The chemical problem at this site on the SprT-like domain-containing protein is that greasy and polar groups sit side by side. A binder has to cover isoleucine, proline and aromatic rings while accommodating the backbone groups, hydroxyls and charges among them.

The target sequence: MKIEKIKLPIYHGTLIVIKTKKMSKVAAKYDLKNCDDCDAITFVRSNKKGIKKYFVAFENAKPSIIAHETVHVVNYIYQHHCIELDRFNDEPQAYLTGFIFDEIYKSLNKKNGNKQQ

The starting nanobody: QVQLQESGGGLVQTGGSLRLSCKASGRGFRIIIMAWSRQAPGKQREFVASILIRSGSTYYSGSVKGRFTVSRDNAKETVYLQMNDLKPEDSAVYYCAALVIYSSDGERRPHDYWGRGTQVTVSS

This is the structural model for those sequences.
Amino acid sequence: MKIEKIKLPIYHGTLIVIKTKKMSKVAAKYDLKNCDDCDAITFVRSNKKGIKKYFVAFENAKPSIIAHETVHVVNYIYQHHCIELDRFNDEPQAYLTGFIFDEIYKSLNKKNGNKQQ
Amino acid sequence: QVQLQESGGGLVQTGGSLRLSCKASGRGFRIIIMAWSRQAPGKQREFVASILIRSGSTYYSGSVKGRFTVSRDNAKETVYLQMNDLKPEDSAVYYCAALVIYSSDGERRPHDYWGRGTQVTVSS
Repeated sequence: MKIEKIKLPIYHGTLIVIKTKKMSKVAAKYDLKNCDDCDAITFVRSNKKGIKKYFVAFENAKPSIIAHETVHVVNYIYQHHCIELDRFNDEPQAYLTGFIFDEIYKSLNKKNGNKQQ
Repeated sequence: QVQLQESGGGLVQTGGSLRLSCKASGRGFRIIIMAWSRQAPGKQREFVASILIRSGSTYYSGSVKGRFTVSRDNAKETVYLQMNDLKPEDSAVYYCAALVIYSSDGERRPHDYWGRGTQVTVSS
């Protein structure tokens, strides 16, 4: 199980990307129900001060799966910042979506113990 | 380089009002969002309010909704936070933040910038 923490731009909270070979280990660690067979999952936790951690866990890094979970993360971030979805004024949503996708993608494709050369 | 400068903080009695200002300066960027956040001693920074620059849409945390109003001037270089009906729990350092896109950024990566903060103290 590999875990990476990513600071969000402007939005309060942290993106937590988990790479796992076995989703049941993530479910046990975070007390998740009904997720033993999922390829990916998004969930949120709060600390004592109400600060959100946006978790995304993946068994595989297929772009369509990353995109699916990115939508969930963006919606949670918006909900927790009281921002409504607005299909007529969606550039802020588009920029956040691109950021979340790229950070998940980079995290899932990192080599162990090495920085990108 | 984007620089943000907050002003307007101070000491006020419970039930009073303050108006904070945030001026953005720099070149070569487009501001997408301006936001206000606050941090009380021993607590993490928390969201207060935001304004989406292009649409003018505003959003507020539940703890300040109905009491605080965010607005901007016509030049979009300055945003304001009007704080009414202030309570002791509103005491904090208030930070202005901006989410920007650089004109030269072909990757469209958003970047955040934060001011140094202004103290608001609400006495009982």

Numbering runs sequentially along each chain, not by an antibody scheme. All structures and binding effects here were computed, and none was measured. Each mutant was made from the best design so far and compared with it.

The first mutant changed binder Ile101 to Arg, and predicted recognition of the target deteriorated sharply. In CDR3, Ile101 had lain against target Tyr95, whereas the mutant could not be placed reliably. A long, charged side chain may have been a poor substitute for compact hydrocarbon against that ring.

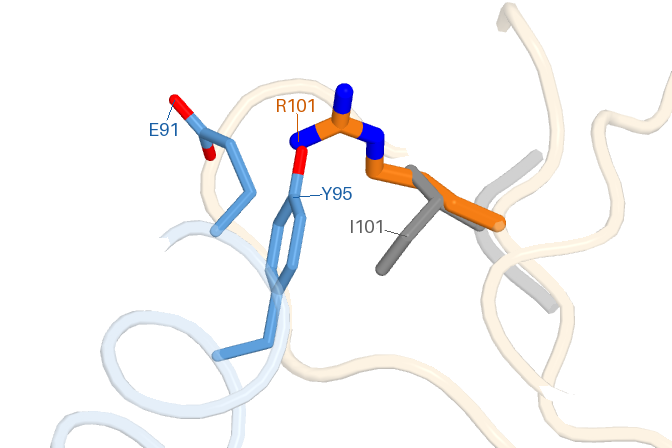
Ile101 to Arg, overlaid on the earlier pose near target Glu91 and Tyr95, with the old side chain gray, the new one orange and target residues blue. Only one of the repeated predictions is pictured each time, with dashes for its possible hydrogen bonds; only those that persist from model to model count as bonds in the text.

With binder Tyr59 to Phe and Pro110 to Arg together, predicted affinity decreased greatly. Tyr59 in CDR2 had touched target Cys82, Ile83 and Glu84, and Pro110 in CDR3 had rested on target Tyr95 and Phe99. No dependable pose emerged, and this pair alone could not separate losing a hydroxyl from replacing a rigid ring.

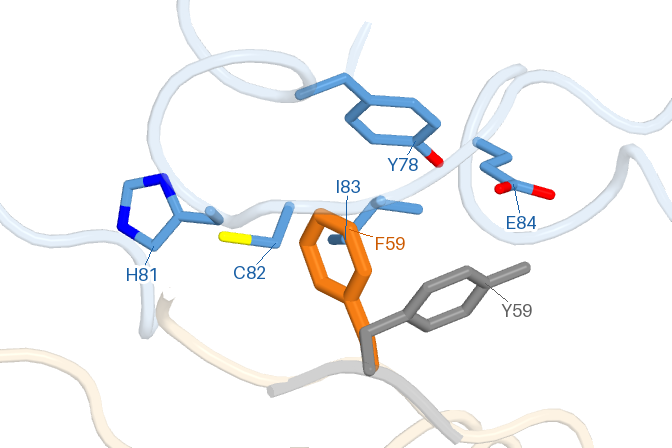
Tyr59 to Phe, overlaid on the earlier pose near target Cys82, Ile83 and Glu84.

The binder's Ala97 to Val swap was one to drop, with far weaker predicted binding. The alanine, at the base of CDR3, had met target Ile10. Valine adds only two methyl groups, yet the binding mode became uncertain, suggesting there was little spare room.

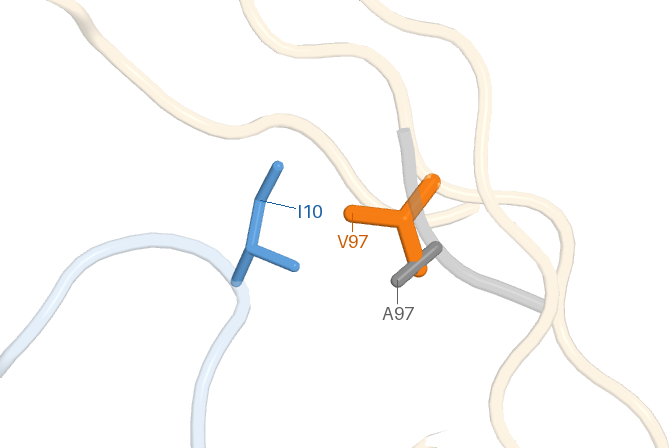
Ala97 to Val beside target Ile10.

For binder Ile33 to Leu plus Ile101 to Arg, the computed binding verdict was much worse. Ile33 in CDR1 had contacted target Ile10 and Pro92, and Ile101 target Tyr95; the mutant had no convincing placement. Since Arg101 had done that alone, little could be learned about Leu33.

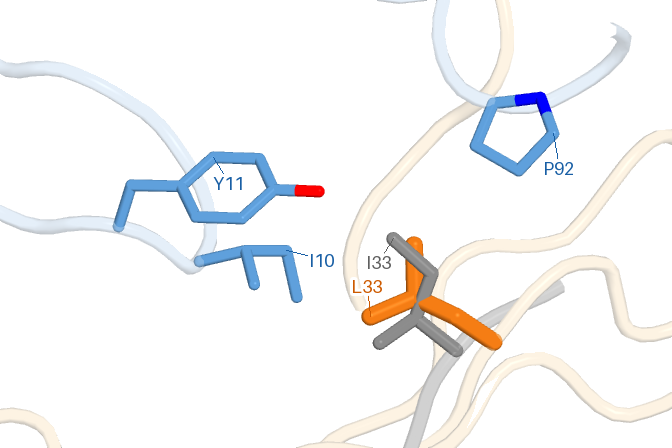
Ile33 to Leu near target Ile10, Tyr11 and Pro92.

Changing binder Ala35 to Pro and Leu99 to Phe brought a steep decline in predicted affinity. Ala35 in CDR1 and Leu99 in CDR3 had both touched target Ile10, with Leu99 also reaching Pro9. The new pose was unresolved. Proline removes a backbone NH and phenylalanine adds bulk, so either could have been responsible.

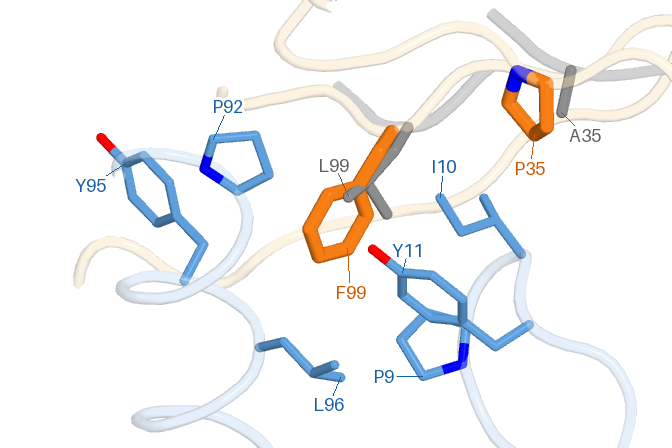
Leu99 to Phe and Ala35 to Pro around target Pro9, Ile10 and Tyr95.

With binder Pro110 to Arg alone, the interface was predicted to bind far worse. Proline's fit against target Tyr95 and Phe99 gave way to an uncertain complex. Its ring probably both matched those aromatics and braced CDR3. This swap was enough to account for the earlier double mutant, leaving Phe59 unjudged.

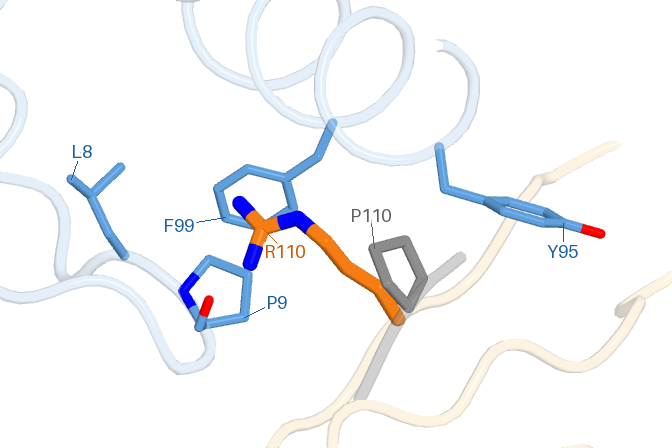
Pro110 to Arg, overlaid on the earlier pose near target Tyr95 and Phe99.

When binder Asp112 went to Leu, modelled recognition fell off badly. This CDR3 aspartate had contacted target Pro9 and Ile10 and hydrogen-bonded to the Ile10 backbone. Leucine is similarly shaped but its side chain cannot make that bond, which may be why no credible pose was found.

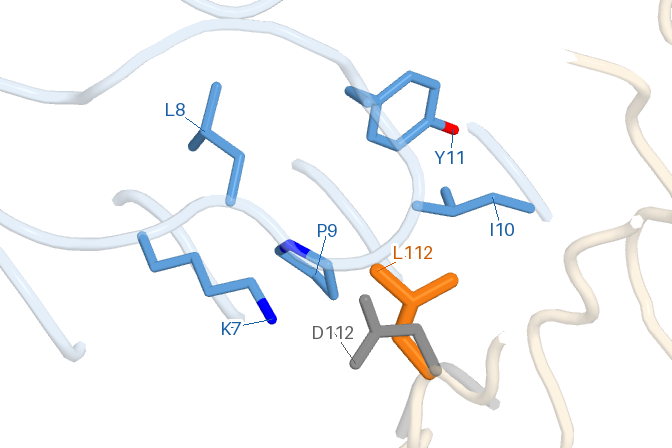
Asp112 to Leu, overlaid on the earlier pose near target Pro9 and Ile10.

The mutant with binder Asp112 to Thr also had greatly decreased predicted affinity. Threonine can hydrogen-bond, but it gave no trustworthy arrangement against target Pro9 and Ile10. Taken with leucine, this suggested a need for the carboxylate's reach or charge, beyond mere polarity.

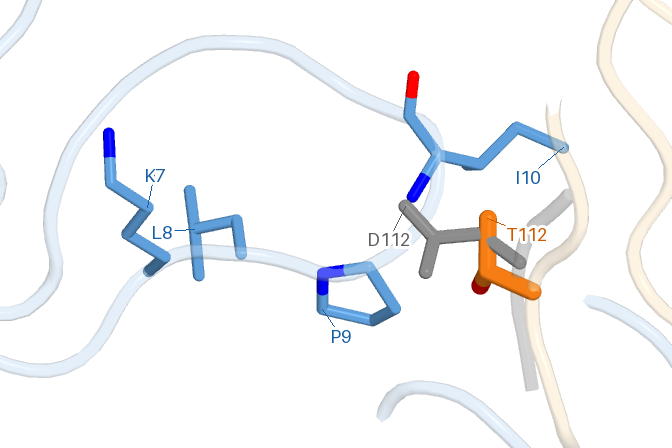
Asp112 to Thr beside target Pro9 and Ile10.

Binder Ser55 to Leu with Tyr59 to Asn was a keeper, predicted to bind better. In CDR2, Ser55 had touched target Asn89, while Leu55 lay against Glu91. Asn59 hydrogen-bonded to target Tyr11 and Tyr78 and contacted Ile83 and Pro92, plausibly because a small amide could fit among polar partners that tyrosine had not engaged.

The whole pose shifted too. The binder's framework Phe47 gained target Ile10 and Tyr11, its Ile33 moved from Ile10 and Pro92 to Tyr95, and its Arg30 lost a hydrogen bond to Tyr95. Neither swap could be credited alone, and both were carried forward.

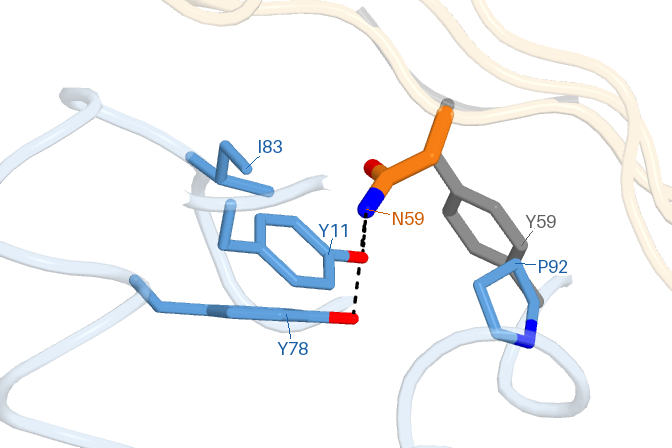
Tyr59 to Asn among target Tyr11, Tyr78, Ile83 and Pro92, with the old binder overlaid on the new pose.

For binder Leu55 to Phe, the computed binding verdict was about steady. Both side chains rested on target Glu91, so the larger ring apparently added nothing useful. Leucine stayed.

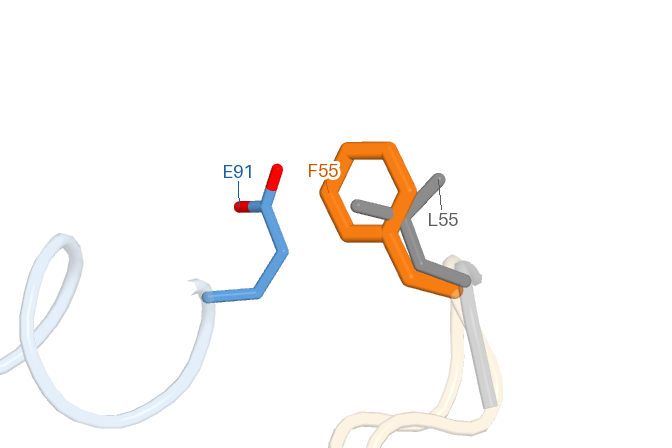
Leu55 to Phe beside target Glu91.

Binder Ile33 to Leu with Ser57 to Thr produced a large predicted decline from the best design so far. Leu33 touched target Ile10 in place of Tyr95, while Thr57 in CDR2 kept serine's contact with Pro92. The hydrogen bond from binder Asn59 to target Tyr11 disappeared, so these small shape changes may have disturbed the neighbouring polar fit.

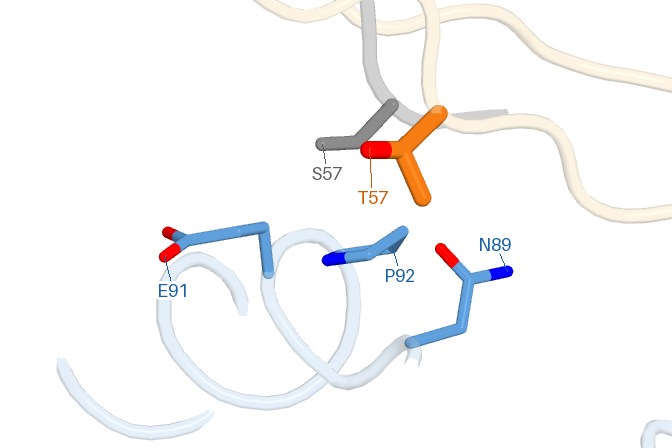
Ser57 to Thr near target Asn89, Glu91 and Pro92.

With binder Ser50 to Thr and Leu99 to Ile, the interface was expected to bind worse. In CDR2, Ser50 had only grazed target Tyr11, and Thr50 brushed Ile10 as well. Ile99 retained leucine's target partners, Pro9, Ile10 and Tyr95. Elsewhere, binder Ile33 gained Ile10, but binder Leu52 lost Tyr95 and Asn59 lost its bond to Tyr11. Those indirect losses may have outweighed the gain.

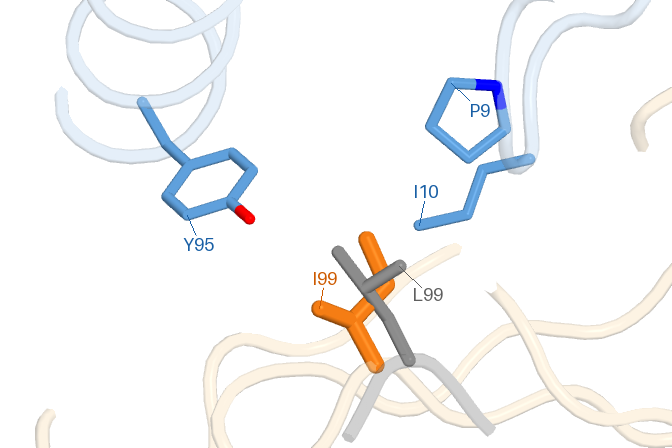
Leu99 to Ile near target Pro9, Ile10 and Tyr95.

Once binder Ile33 became Asp and Ser57 became Phe, predicted recognition deteriorated severely. Asp33 gave up target Tyr95 and found no lasting partner, and binder Leu99 also lost Tyr95. Phe57 reached target Glu91 as well as Pro92. A charge in hydrophobic surroundings was a plausible cost, though the bulky ring could also have contributed.

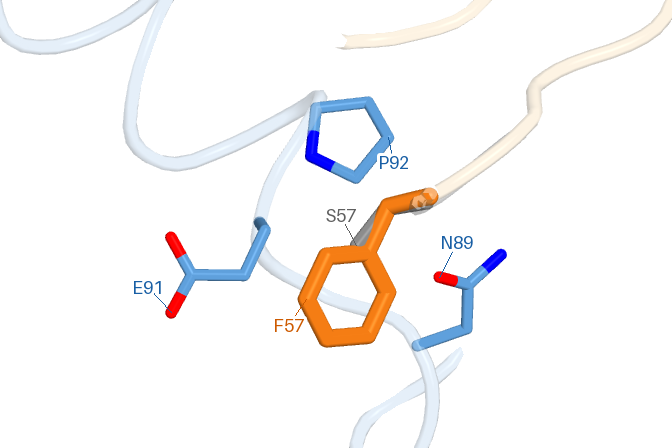
Ser57 to Phe near target Asn89, Glu91 and Pro92.

Binder Ile33 to Tyr with Leu52 to Tyr decreased predicted affinity by a wide margin. Tyr33 traded target Tyr95 for Ile10, Pro92 and a hydrogen bond to Tyr11. In CDR2, Tyr52 kept leucine's contacts with target Glu91 and Tyr95 and hydrogen-bonded to the latter, but lost Pro92. Meanwhile binder Asn59 lost its Tyr11 bond and binder Pro110 left target Phe99. The large rings seemed to make new bonds at the expense of the existing fit.

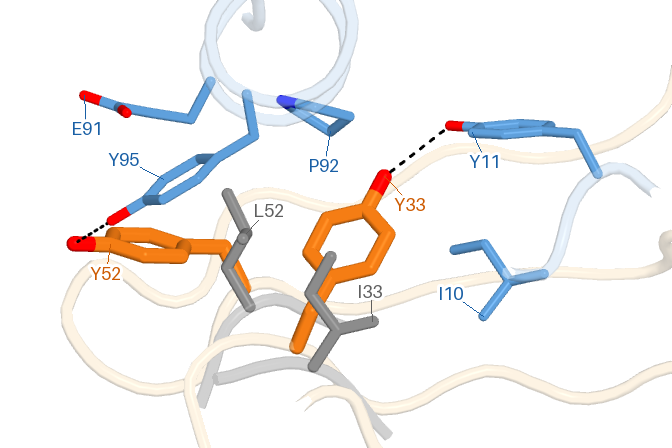
Leu52 to Tyr and Ile33 to Tyr among target Ile10, Tyr11, Glu91, Pro92 and Tyr95.

Binder Ser57 to Leu with Leu99 to Val was a pair to drop, with far poorer predicted binding. Ser57 had sat against target Pro92, and Leu99 against Pro9, Ile10 and Tyr95. No reliable complex emerged, so crowding at 57 and a gap at 99 both remained possible explanations.

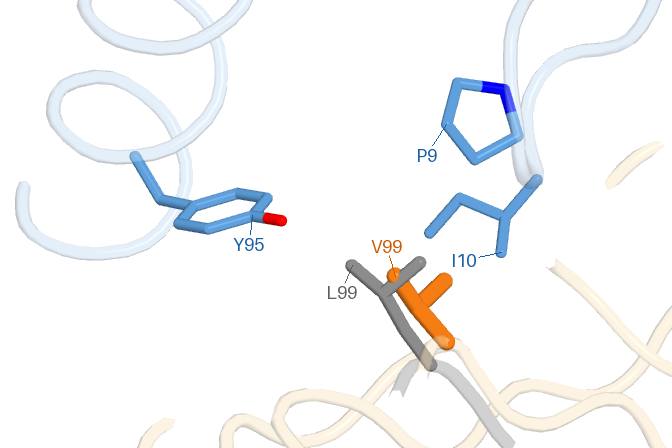
Leu99 to Val near target Pro9, Ile10 and Tyr95.

For binder Leu52 to Ile, the computed binding verdict was improved, and the swap was kept. Isoleucine touched the same target residues, Glu91, Pro92 and Tyr95, while binder Leu99 lost Tyr95. These contacts did not explain the gain, though branching nearer the backbone may have given a better fit.

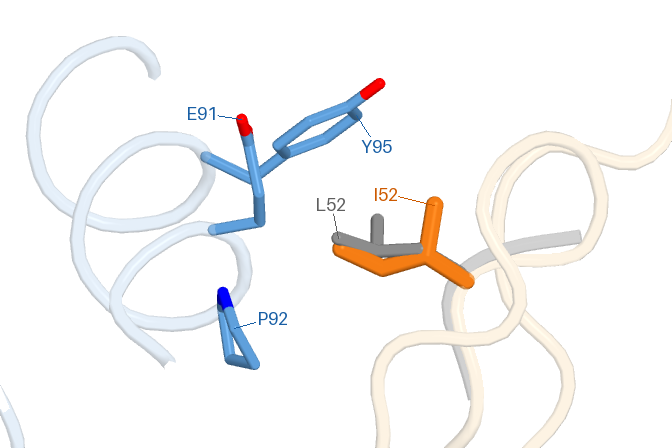
Leu52 to Ile against target Glu91, Pro92 and Tyr95.

The best design overall carried Leu52 to Ile, Ser55 to Leu and Tyr59 to Asn, all in CDR2. It had a confidently modelled interface and was predicted to bind better than the starting nanobody.

Its sequence: QVQLQESGGGLVQTGGSLRLSCKASGRGFRIIIMAWSRQAPGKQREFVASIIIRLGSTNYSGSVKGRFTVSRDNAKETVYLQMNDLKPEDSAVYYCAALVIYSSDGERRPHDYWGRGTQVTVSS

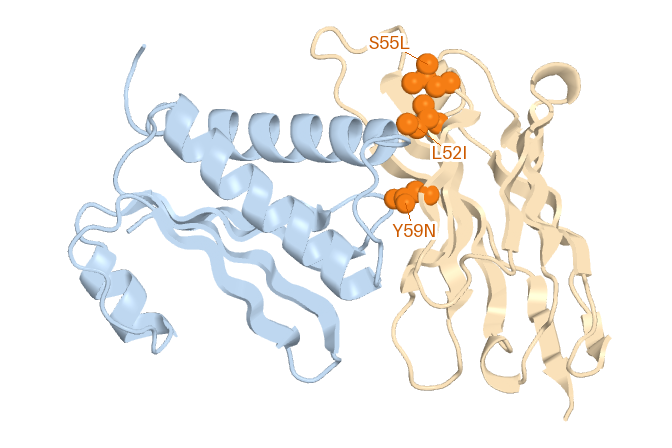
The final complex, with the target pale blue, the binder pale orange and side chains that differ from the start as orange spheres.

For this target, the predictions favored close hydrophobic packing with a few well-placed polar groups. Around target Pro9 and Ile10, that meant keeping binder Ala35 and Ala97 small, retaining Phe47 and Leu99, and leaving Asp112 to bond to the backbone. The target's Glu91, Pro92 and Tyr95 patch suited Ile at binder 52 and Leu or Phe at 55, while target Phe99 suited Pro110. The small amide of binder Asn59 served target Tyr11 and Tyr78, and every mutant seen to lose its Tyr11 bond was predicted to bind worse.

The predictions argued against arginine at binder 101 or 110, valine at 97, and leucine or threonine at 112, all tested in the starting design. Replacing binder Ile33, Ser57 or Leu99 also fared poorly, but only in paired swaps, so those preferences were less certain.